# Nanobody design against a HicB-like antitoxin

The target is a HicB-like antitoxin domain-containing protein from Eubacteriales.

Target sequence: MSLRFEEFLSPLPTGGLEGEIKVGIRVQVHEDTEDGGFYAVTPDVPGCASRGSTKEEAVENFKEAIRFFLIENAH

Starting nanobody, numbered sequentially along the chain: DVQLVESGGGLVHPGGSLRLSCAASGRTSSINTMGWFRQAPGKDREFVAAIDRIGGNTYYADSVQGRFTISRDNDKNSVYLQMNSLKPEDTAVYYCAASNIFFGPEKEKTYRYWGRGTQVTVSS

Here is the predicted structure of the unmutated complex.
Amino acid sequence: MSLRFEEFLSPLPTGGLEGEIKVGIRVQVHEDTEDGGFYAVTPDVPGCASRGSTKEEAVENFKEAIRFFLIENAH
Amino acid sequence: DVQLVESGGGLVHPGGSLRLSCAASGRTSSINTMGWFRQAPGKDREFVAAIDRIGGNTYYADSVQGRFTISRDNDKNSVYLQMNSLKPEDTAVYYCAASNIFFGPEKEKTYRYWGRGTQVTVSS
């Protein structure tokens, strides 16, 4: 698993930092010509995938899978 | 937009077998994972088995490994749970569940759709 991080950080008056850390996760969406619908997979988080009736639905469901992954691995 | 209907529950003696079925209808092309959970009286609902469409893999709770087999039919809208060597502790309401995602198939919260359940009783 190889994640890319981007930092968007600004100084605080106290000498610390605040802002955002962003992570890029690649997604590939494929049509399932055998069963119908679409599925989404990623090379970055092998334990996450999704399906949908449209490409857009598959991507929305993929984000849900990533949300579960992040929550379960936030320890 | 997805409906799940379980069947095949009943009363069986210890050591016996039952086969549960779950038929999915509605927007079934969006379903990736189907599985079974069970709940005995006074206990939390627990994972039993799951099958993943994208990977084709199966997953089992330790307590049923080697005794239960999950499978999917050719149209992939139905799943089955073959339960062999049944024990009194397998007595529960068995629920079919389905999810649009694959992540942690043993984790109840990843499943969006649930059937109403079918009773399995293993008793002398």
């Amino acid at each position: 698993m190889s994640l890319r991080f981007e930092e968007f950080l600004s100084p605080l008056p106290t000498g610390g930092l605040e802002g955002e850390i962003k992570v890029g996760i690649r997604v590939q969406v494929h049509e399932d010509t055998e069963d119908g619908g679409f599925y989404a997979v990623t090379p970055d988080v092998p334990g996450c995938a999704s399906r949908g009736s449209t490409k857009e639905e598959a991507v929305e469901n993929f984000k849900e899978a990533i949300r579960f992954f992040l929550i379960e691995n936030a320890h | 937009d997805v409906q799940l209907v379980e069947s095949g529950g009943g009363l069986v003696h210890p050591g016996g077998s039952l086969r549960l079925s779950c038929a999915a209808s509605g927007r079934t092309s969006s379903i990736n994972t189907m599985g079974w959970f069970r709940q005995a009286p006074g206990k939390d609902r627990e994972f039993v088995a799951a099958i993943d469409r994208i990977g084709g893999n199966t997953y089992y709770a330790d307590s049923v490994q080697g005794r239960f087999t999950i499978s999917r039919d050719n149209d992939k809208n139905s799943v089955y749970l073959q339960m062999n060597s049944l024990k009194p502790e397998d007595t529960a309401v068995y629920y079919c569940a389905a999810s649009n995602i694959f992540f942690g198939p043993e984790k109840e919260k990843t499943y969006r759709y649930w059937g109403r359940g079918t009773q399995v009783t293993v008793s002398s």

All structures and binding outcomes here are computed, and none has been measured.

## 1. Position 102

Against the starting design, methionine in place of Phe102 is predicted to make a better binder. This CDR3 residue keeps its backbone hydrogen bond with the target's Ala49 and its packing against Gly47. Methionine also packs against Ala49, which may explain the gain. This mutant becomes the working design.

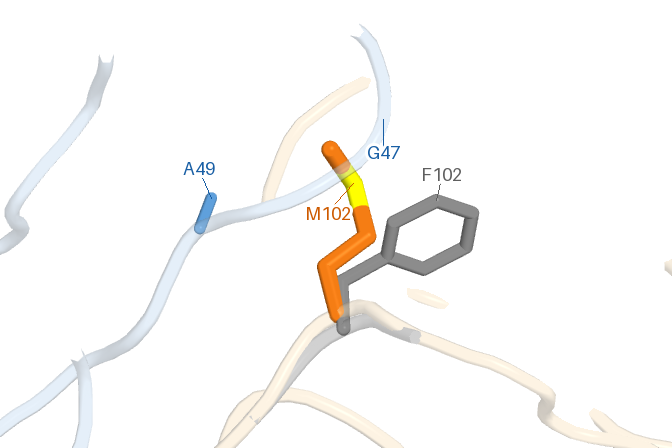
Methionine in place of Phe102 beside target Gly47 and Ala49, with the old side chain gray, the new one orange and target residues blue. In every panel, a dashed line is a polar contact in that particular model; the text counts only contacts that most of the models share.

## 2. Position 101

As a variant of the working design, the mutant with phenylalanine in place of Ile101 is a far weaker predicted binder. Isoleucine sits against the target's helix at Asn61, Ala65 and Phe68. The mutant cannot be placed reliably, perhaps because the ring is too bulky for that space. Ile101 stays.

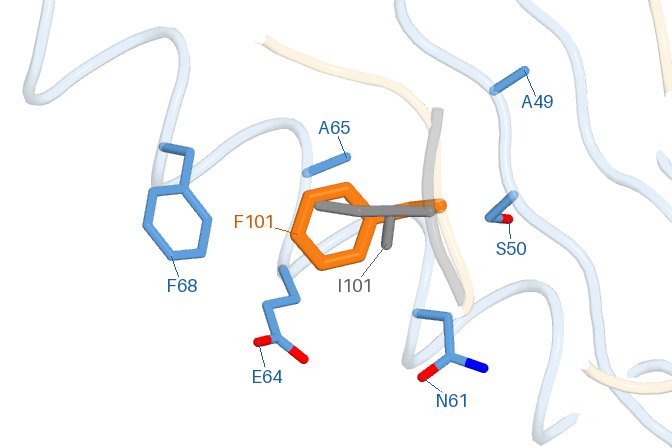
Phenylalanine in place of Ile101, near target Asn61, Ala65 and Phe68.

## 3. Position 29

Introduced into CDR1, arginine in place of Ser29 leaves predicted affinity about the same. The backbone hydrogen bond to target Arg51 persists. New packing against target Gly36 and a salt bridge from binder Arg53 to target Asp35 bring no clear benefit, so Ser29 stays.

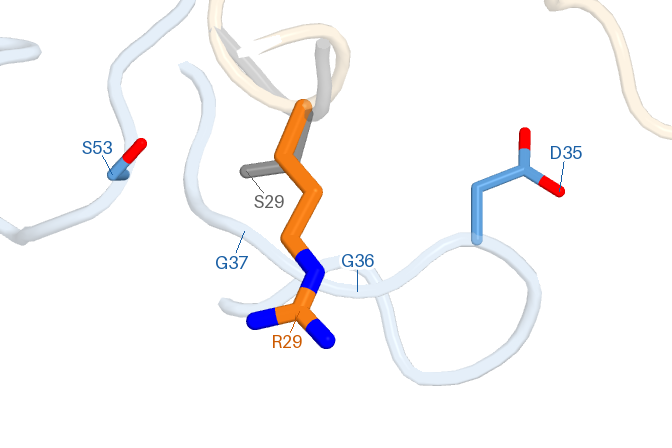
Arginine in place of Ser29, near target Asp35, Gly36 and Ser53.

## 4. Position 103

Aspartate in place of Phe103 is predicted to leave a much poorer binder, with no dependable pose. The CDR3 ring packs against the target's Phe68, Phe69 and Glu72. Aspartate probably fails by bringing charge into a hydrophobic patch, next to another acid. Phe103 stays.

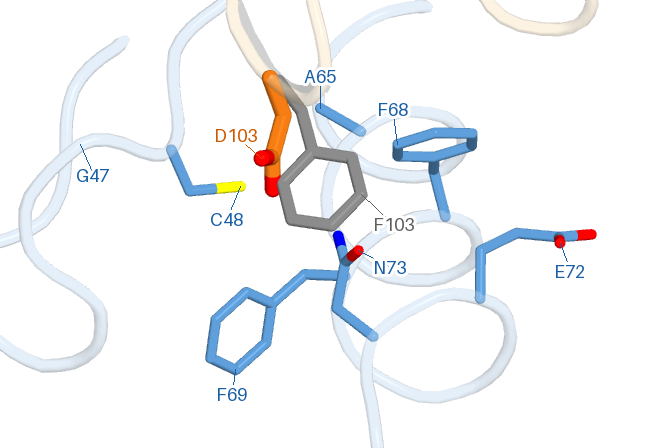
Aspartate in place of Phe103, near target Phe68, Phe69 and Glu72.

## 5. Position 32

The mutant with histidine in place of Asn32 is a weaker binder in the prediction. Asparagine in CDR1 touches target Arg51, whereas histidine also reaches Ala49 and Ser50. Binder Met102 loses its contact with target Gly47, suggesting that the larger ring disturbs the neighboring fit. Asn32 stays.

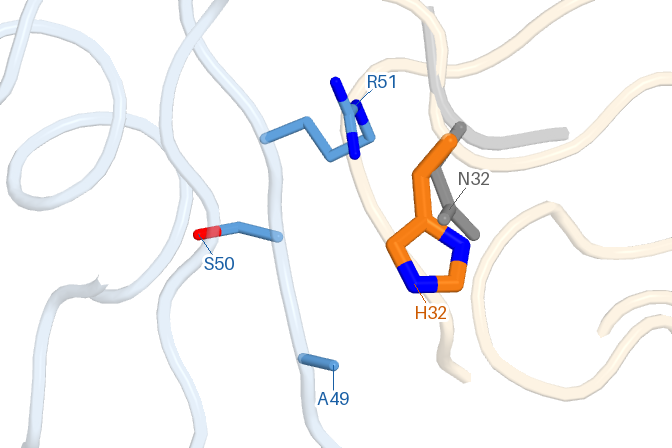
Histidine in place of Asn32, beside target Ala49, Ser50 and Arg51.

## 6. Positions 54 and 112

Together, alanine in place of Ile54 and serine in place of Arg112 severely compromise predicted affinity. In CDR2, Ile54 packs against target Tyr39 and Ala49. In CDR3, Arg112 hydrogen-bonds to target Asn61 and forms a salt bridge with Glu64. The mutant has no credible pose, and either shortened side chain could be responsible. Neither is kept.

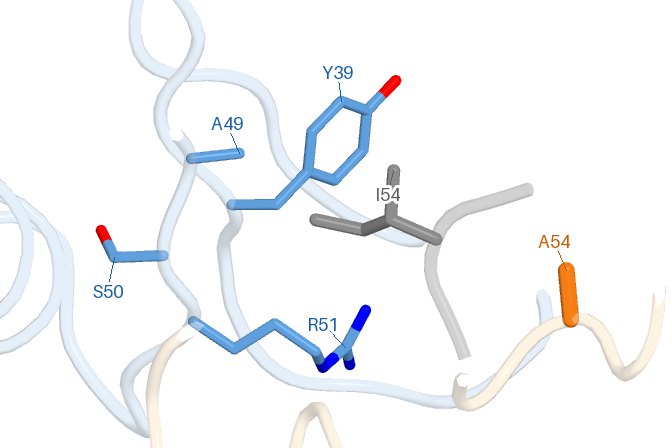
Alanine in place of Ile54 near target Tyr39 and Ala49, with the mutant laid onto the earlier design's pose.

## 7. Positions 57 and 100

Serine in place of Asn57, with glutamine in place of Asn100, is predicted to make a poorer binder. Position 57 in CDR2 has no lasting target contact in either form. Gln100 in CDR3 preserves the backbone hydrogen bond with target Arg51 and the packing against Asn61. The contacts do not explain the loss, and both replacements are dropped.

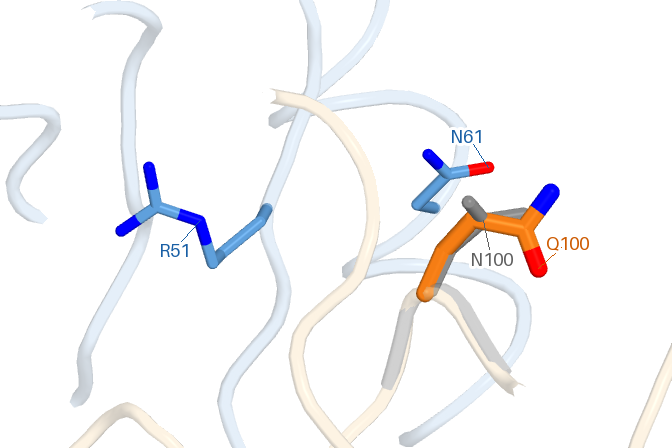
Glutamine in place of Asn100, beside target Arg51 and Asn61.

## 8. Positions 102 and 103

With tyrosine in place of both Met102 and Phe103, the mutant is a weaker predicted binder. Tyr102 retains methionine's contacts. Tyr103 stays in the aromatic patch, adding packing against target Cys48 and a hydrogen bond to Glu72. Burying a hydroxyl may cost more than it returns, but the two effects cannot be separated. Neither is kept.

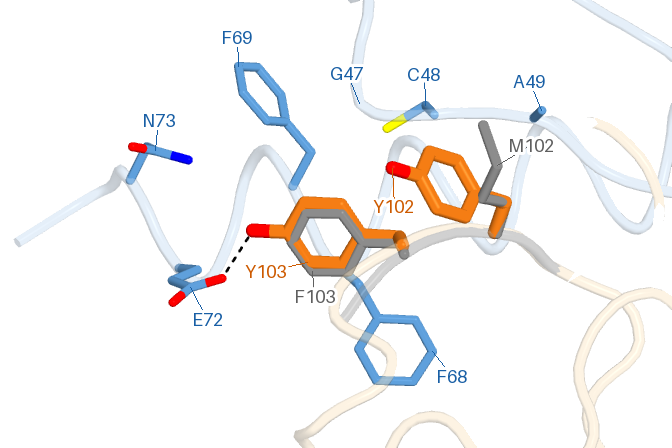
Tyrosines in place of Met102 and Phe103, near target Gly47, Ala49, Phe68, Phe69 and Glu72.

## 9. Positions 53 and 107

Introduced together, isoleucine in place of Arg53 and aspartate in place of Lys107 sharply reduce predicted affinity, leaving no reliable pose. Arg53 in CDR2 packs against target Arg51 despite their like charges. Lys107 in CDR3 forms a salt bridge with target Glu72, which aspartate would probably repel. Either could contribute, and both are discarded.

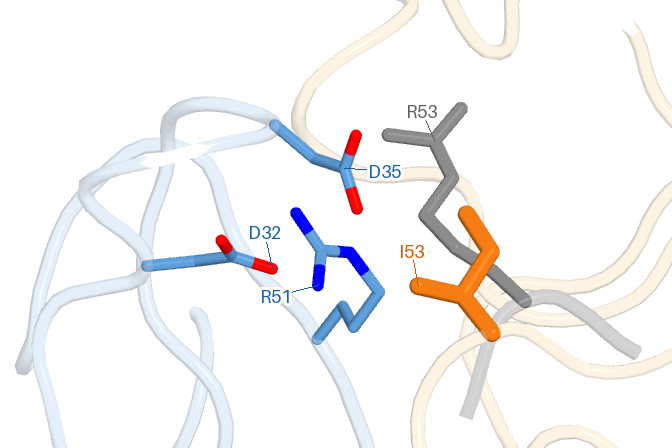
Isoleucine in place of Arg53, near target Asp32, Asp35 and Arg51.

## 10. Position 109

Arginine in place of Lys109 is predicted to leave the binder essentially unchanged. The CDR3 lysine only grazes target Phe68, while arginine packs against it and forms a salt bridge with Glu72. That acid already pairs with binder Lys107, so another partner may add little. Lys109 stays.

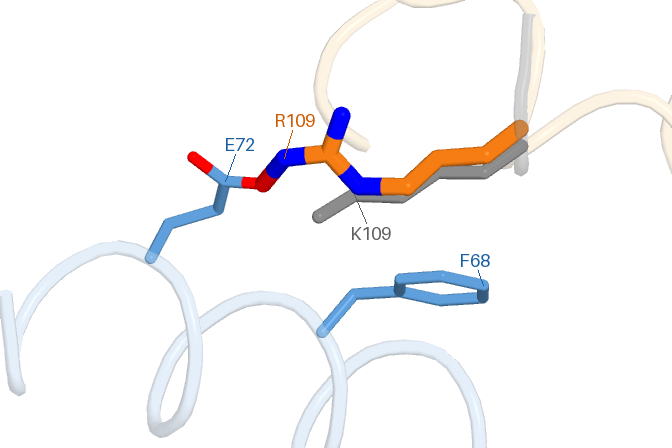
Arginine in place of Lys109, beside target Phe68 and Glu72.

## 11. Position 112

The mutant with tyrosine in place of Arg112 is expected to bind more weakly. It gives up the hydrogen bond to target Asn61 and the salt bridge with Glu64 for glancing contact with Glu64 and Phe68. This polar face of the helix appears to suit a long, positive side chain. Arg112 stays.

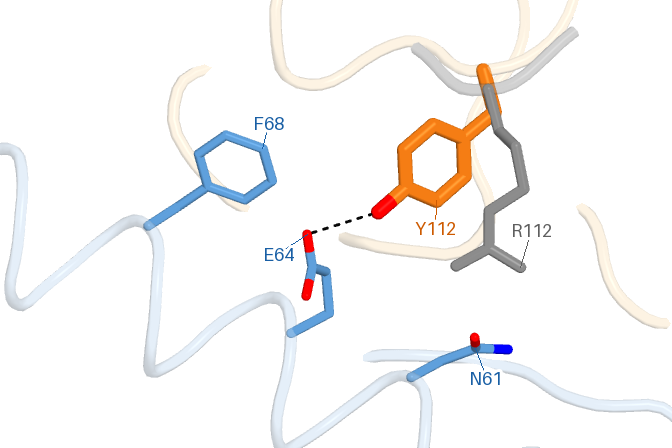
Tyrosine in place of Arg112, near target Asn61, Glu64 and Phe68.

## 12. Positions 107 and 110

In CDR3, proline in place of Lys107 and alanine in place of Thr110 lower predicted affinity. Proline packs against target Phe68 and Glu72 but cannot keep the salt bridge, and alanine still touches Phe68. Binder Arg53 gains a salt bridge with target Asp35. The lost lysine charge is a plausible cause, though it is not isolated. Neither replacement is kept.

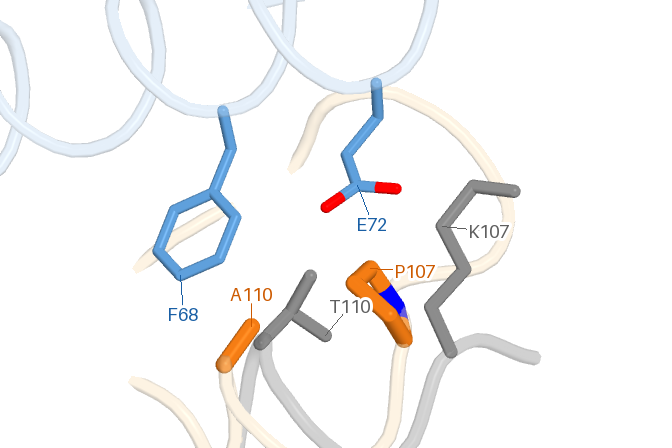
Proline in place of Lys107 and alanine in place of Thr110, beside target Phe68 and Glu72.

## 13. Position 53

Leucine in place of Arg53 is predicted to make a far poorer binder, one that cannot be positioned with confidence. Removing the like charge beside target Arg51 might seem helpful, but arginine's packing there, or its ability to reach Asp35, apparently matters more. Arg53 stays.

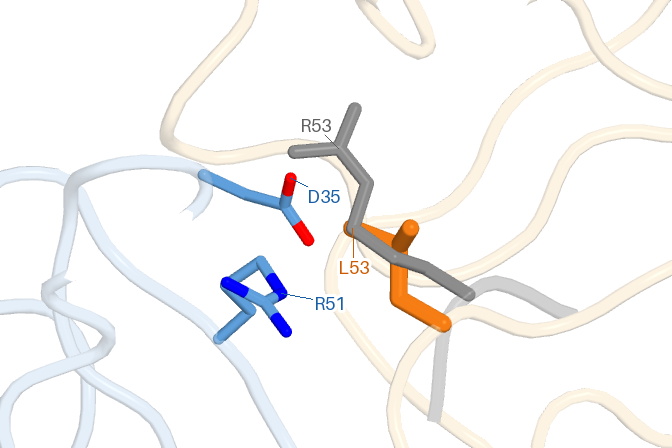
Leucine in place of Arg53, near target Asp35 and Arg51.

## 14. Positions 102 and 109

With proline in place of Met102 and alanine in place of Lys109, the mutant is a much weaker predicted binder and has no trustworthy pose. Proline lacks an amide hydrogen and restricts the backbone, which could break the pairing with target Ala49. Lys109 only brushes target Phe68, making proline the likelier but unproven cause. Both are dropped.

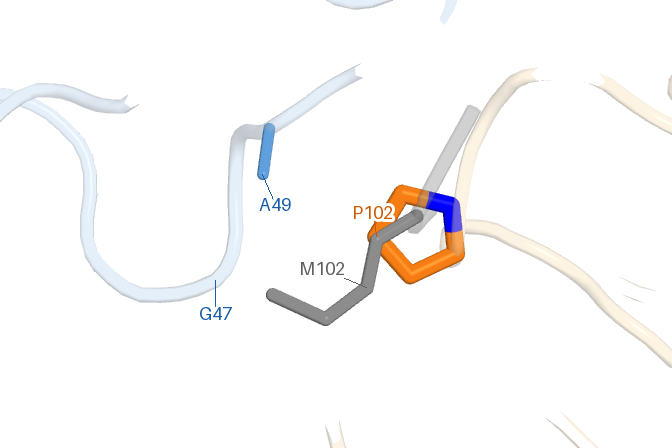
Proline in place of Met102, beside target Gly47 and Ala49.

## 15. Positions 29 and 32

Introduced into CDR1, aspartate in place of Ser29 and alanine in place of Asn32 improve predicted affinity. Asp29 keeps the backbone hydrogen bond to target Arg51, packs against Gly37 and Ser53, and hydrogen-bonds to Ser53. Ala32 still touches Arg51. Binder Arg53 gains a salt bridge with target Asp35, and binder Ile54 reaches target Ser50. Short side chains may let the loop seat more closely, though neither can take sole credit. Both enter the working design.

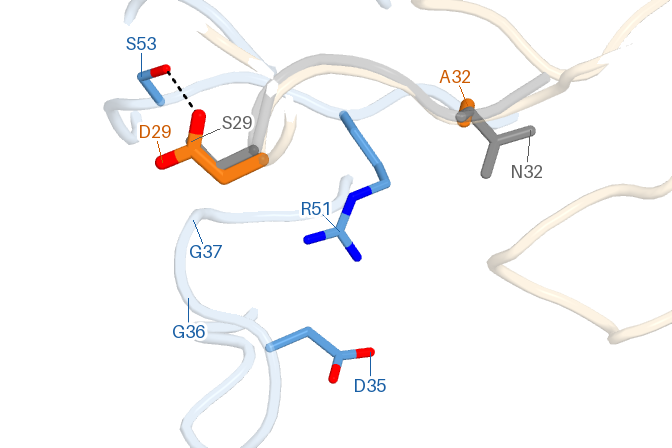
Aspartate in place of Ser29 and alanine in place of Asn32, near target Gly37, Arg51 and Ser53.

## 16. Position 110

Isoleucine in place of Thr110 is predicted to leave binding about the same. Both side chains pack against target Phe68, so extra hydrophobicity seems to offer little here. Thr110 stays.

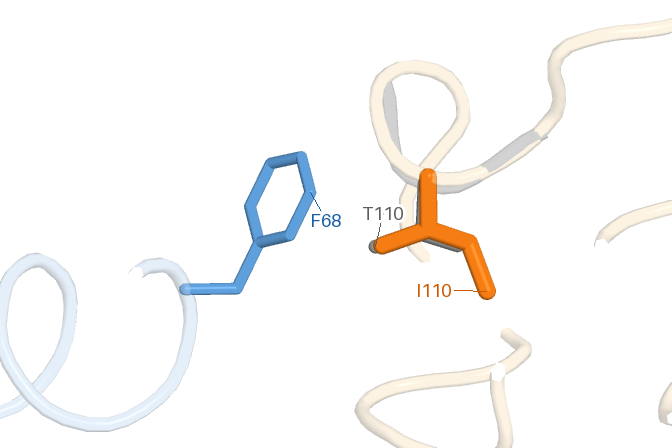
Isoleucine in place of Thr110, beside target Phe68.

## 17. Position 53

The mutant with proline in place of Arg53 is a weaker predicted binder. Proline makes no persistent target contact, losing the salt bridge with Asp35 and the packing against Arg51. Binder Ile54 also loses touch with target Ser50. As with leucine, arginine's reach and charge seem to be missed, and Arg53 stays.

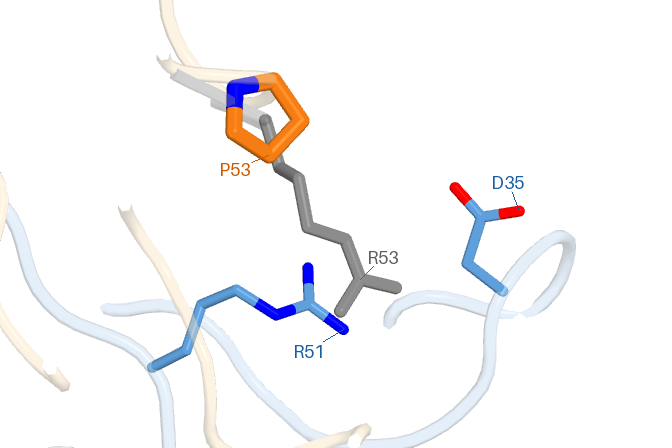
Proline in place of Arg53, near target Asp35 and Arg51.

## 18. Position 102

Phenylalanine in place of Met102 improves predicted affinity. Like methionine, it now packs against target Gly47 and Ala49 and keeps the backbone hydrogen bond. Binder Ala32 gains contact with target Ser50 as Ile54 loses it. Binder Arg53 adds a backbone hydrogen bond to target Arg51, and framework Arg72 forms a salt bridge with target Asp35. This reversal of mutant 1 suggests that the preference at 102 depends on the CDR1 residues. Phe102 is kept.

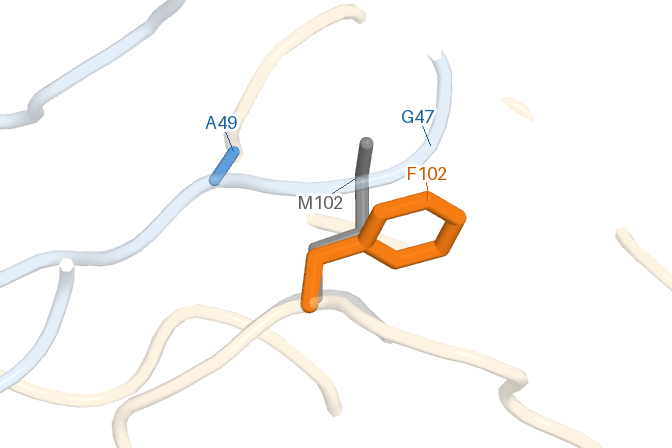
Phenylalanine in place of Met102, beside target Gly47 and Ala49.

## What the target wants

Mutant 18 is the best design overall, differing from the start only by Asp29 and Ala32. It is predicted to bind far better than the start, with moderate confidence in the modelled interface.

Final sequence: DVQLVESGGGLVHPGGSLRLSCAASGRTDSIATMGWFRQAPGKDREFVAAIDRIGGNTYYADSVQGRFTISRDNDKNSVYLQMNSLKPEDTAVYYCAASNIFFGPEKEKTYRYWGRGTQVTVSS

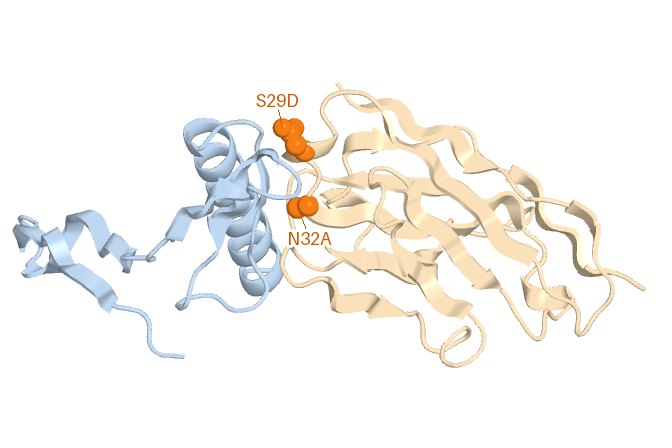
The final complex, with the target pale blue, the binder pale orange and side chains that differ from the start as orange spheres.

The predictions favor a hydrophobic CDR3 core, with Ile101 against the target's Ala65 and Phe68, and Phe103 against its Phe68 and Phe69. Binder positions 100 and 102 pair through their backbones with target Arg51 and Ala49. Position 102 suits methionine or phenylalanine, the latter alongside the favored CDR1 combination of Asp29 and Ala32.

Around this core, the predictions favor positive side chains facing the target's acids: Arg53 near Asp35 and Arg51, Lys107 at Glu72 and, on the evidence of earlier designs, Arg112 near Glu64. Positions 109 and 110 tolerate arginine and isoleucine, respectively, without gain.

The predictions argue against an aromatic ring at 32, 101 or 112, an acid at 103, a nonpolar residue at 53 and, less certainly, proline at 102 or 107. Added contacts alone are a poor guide, since several mutants gain them with no predicted benefit.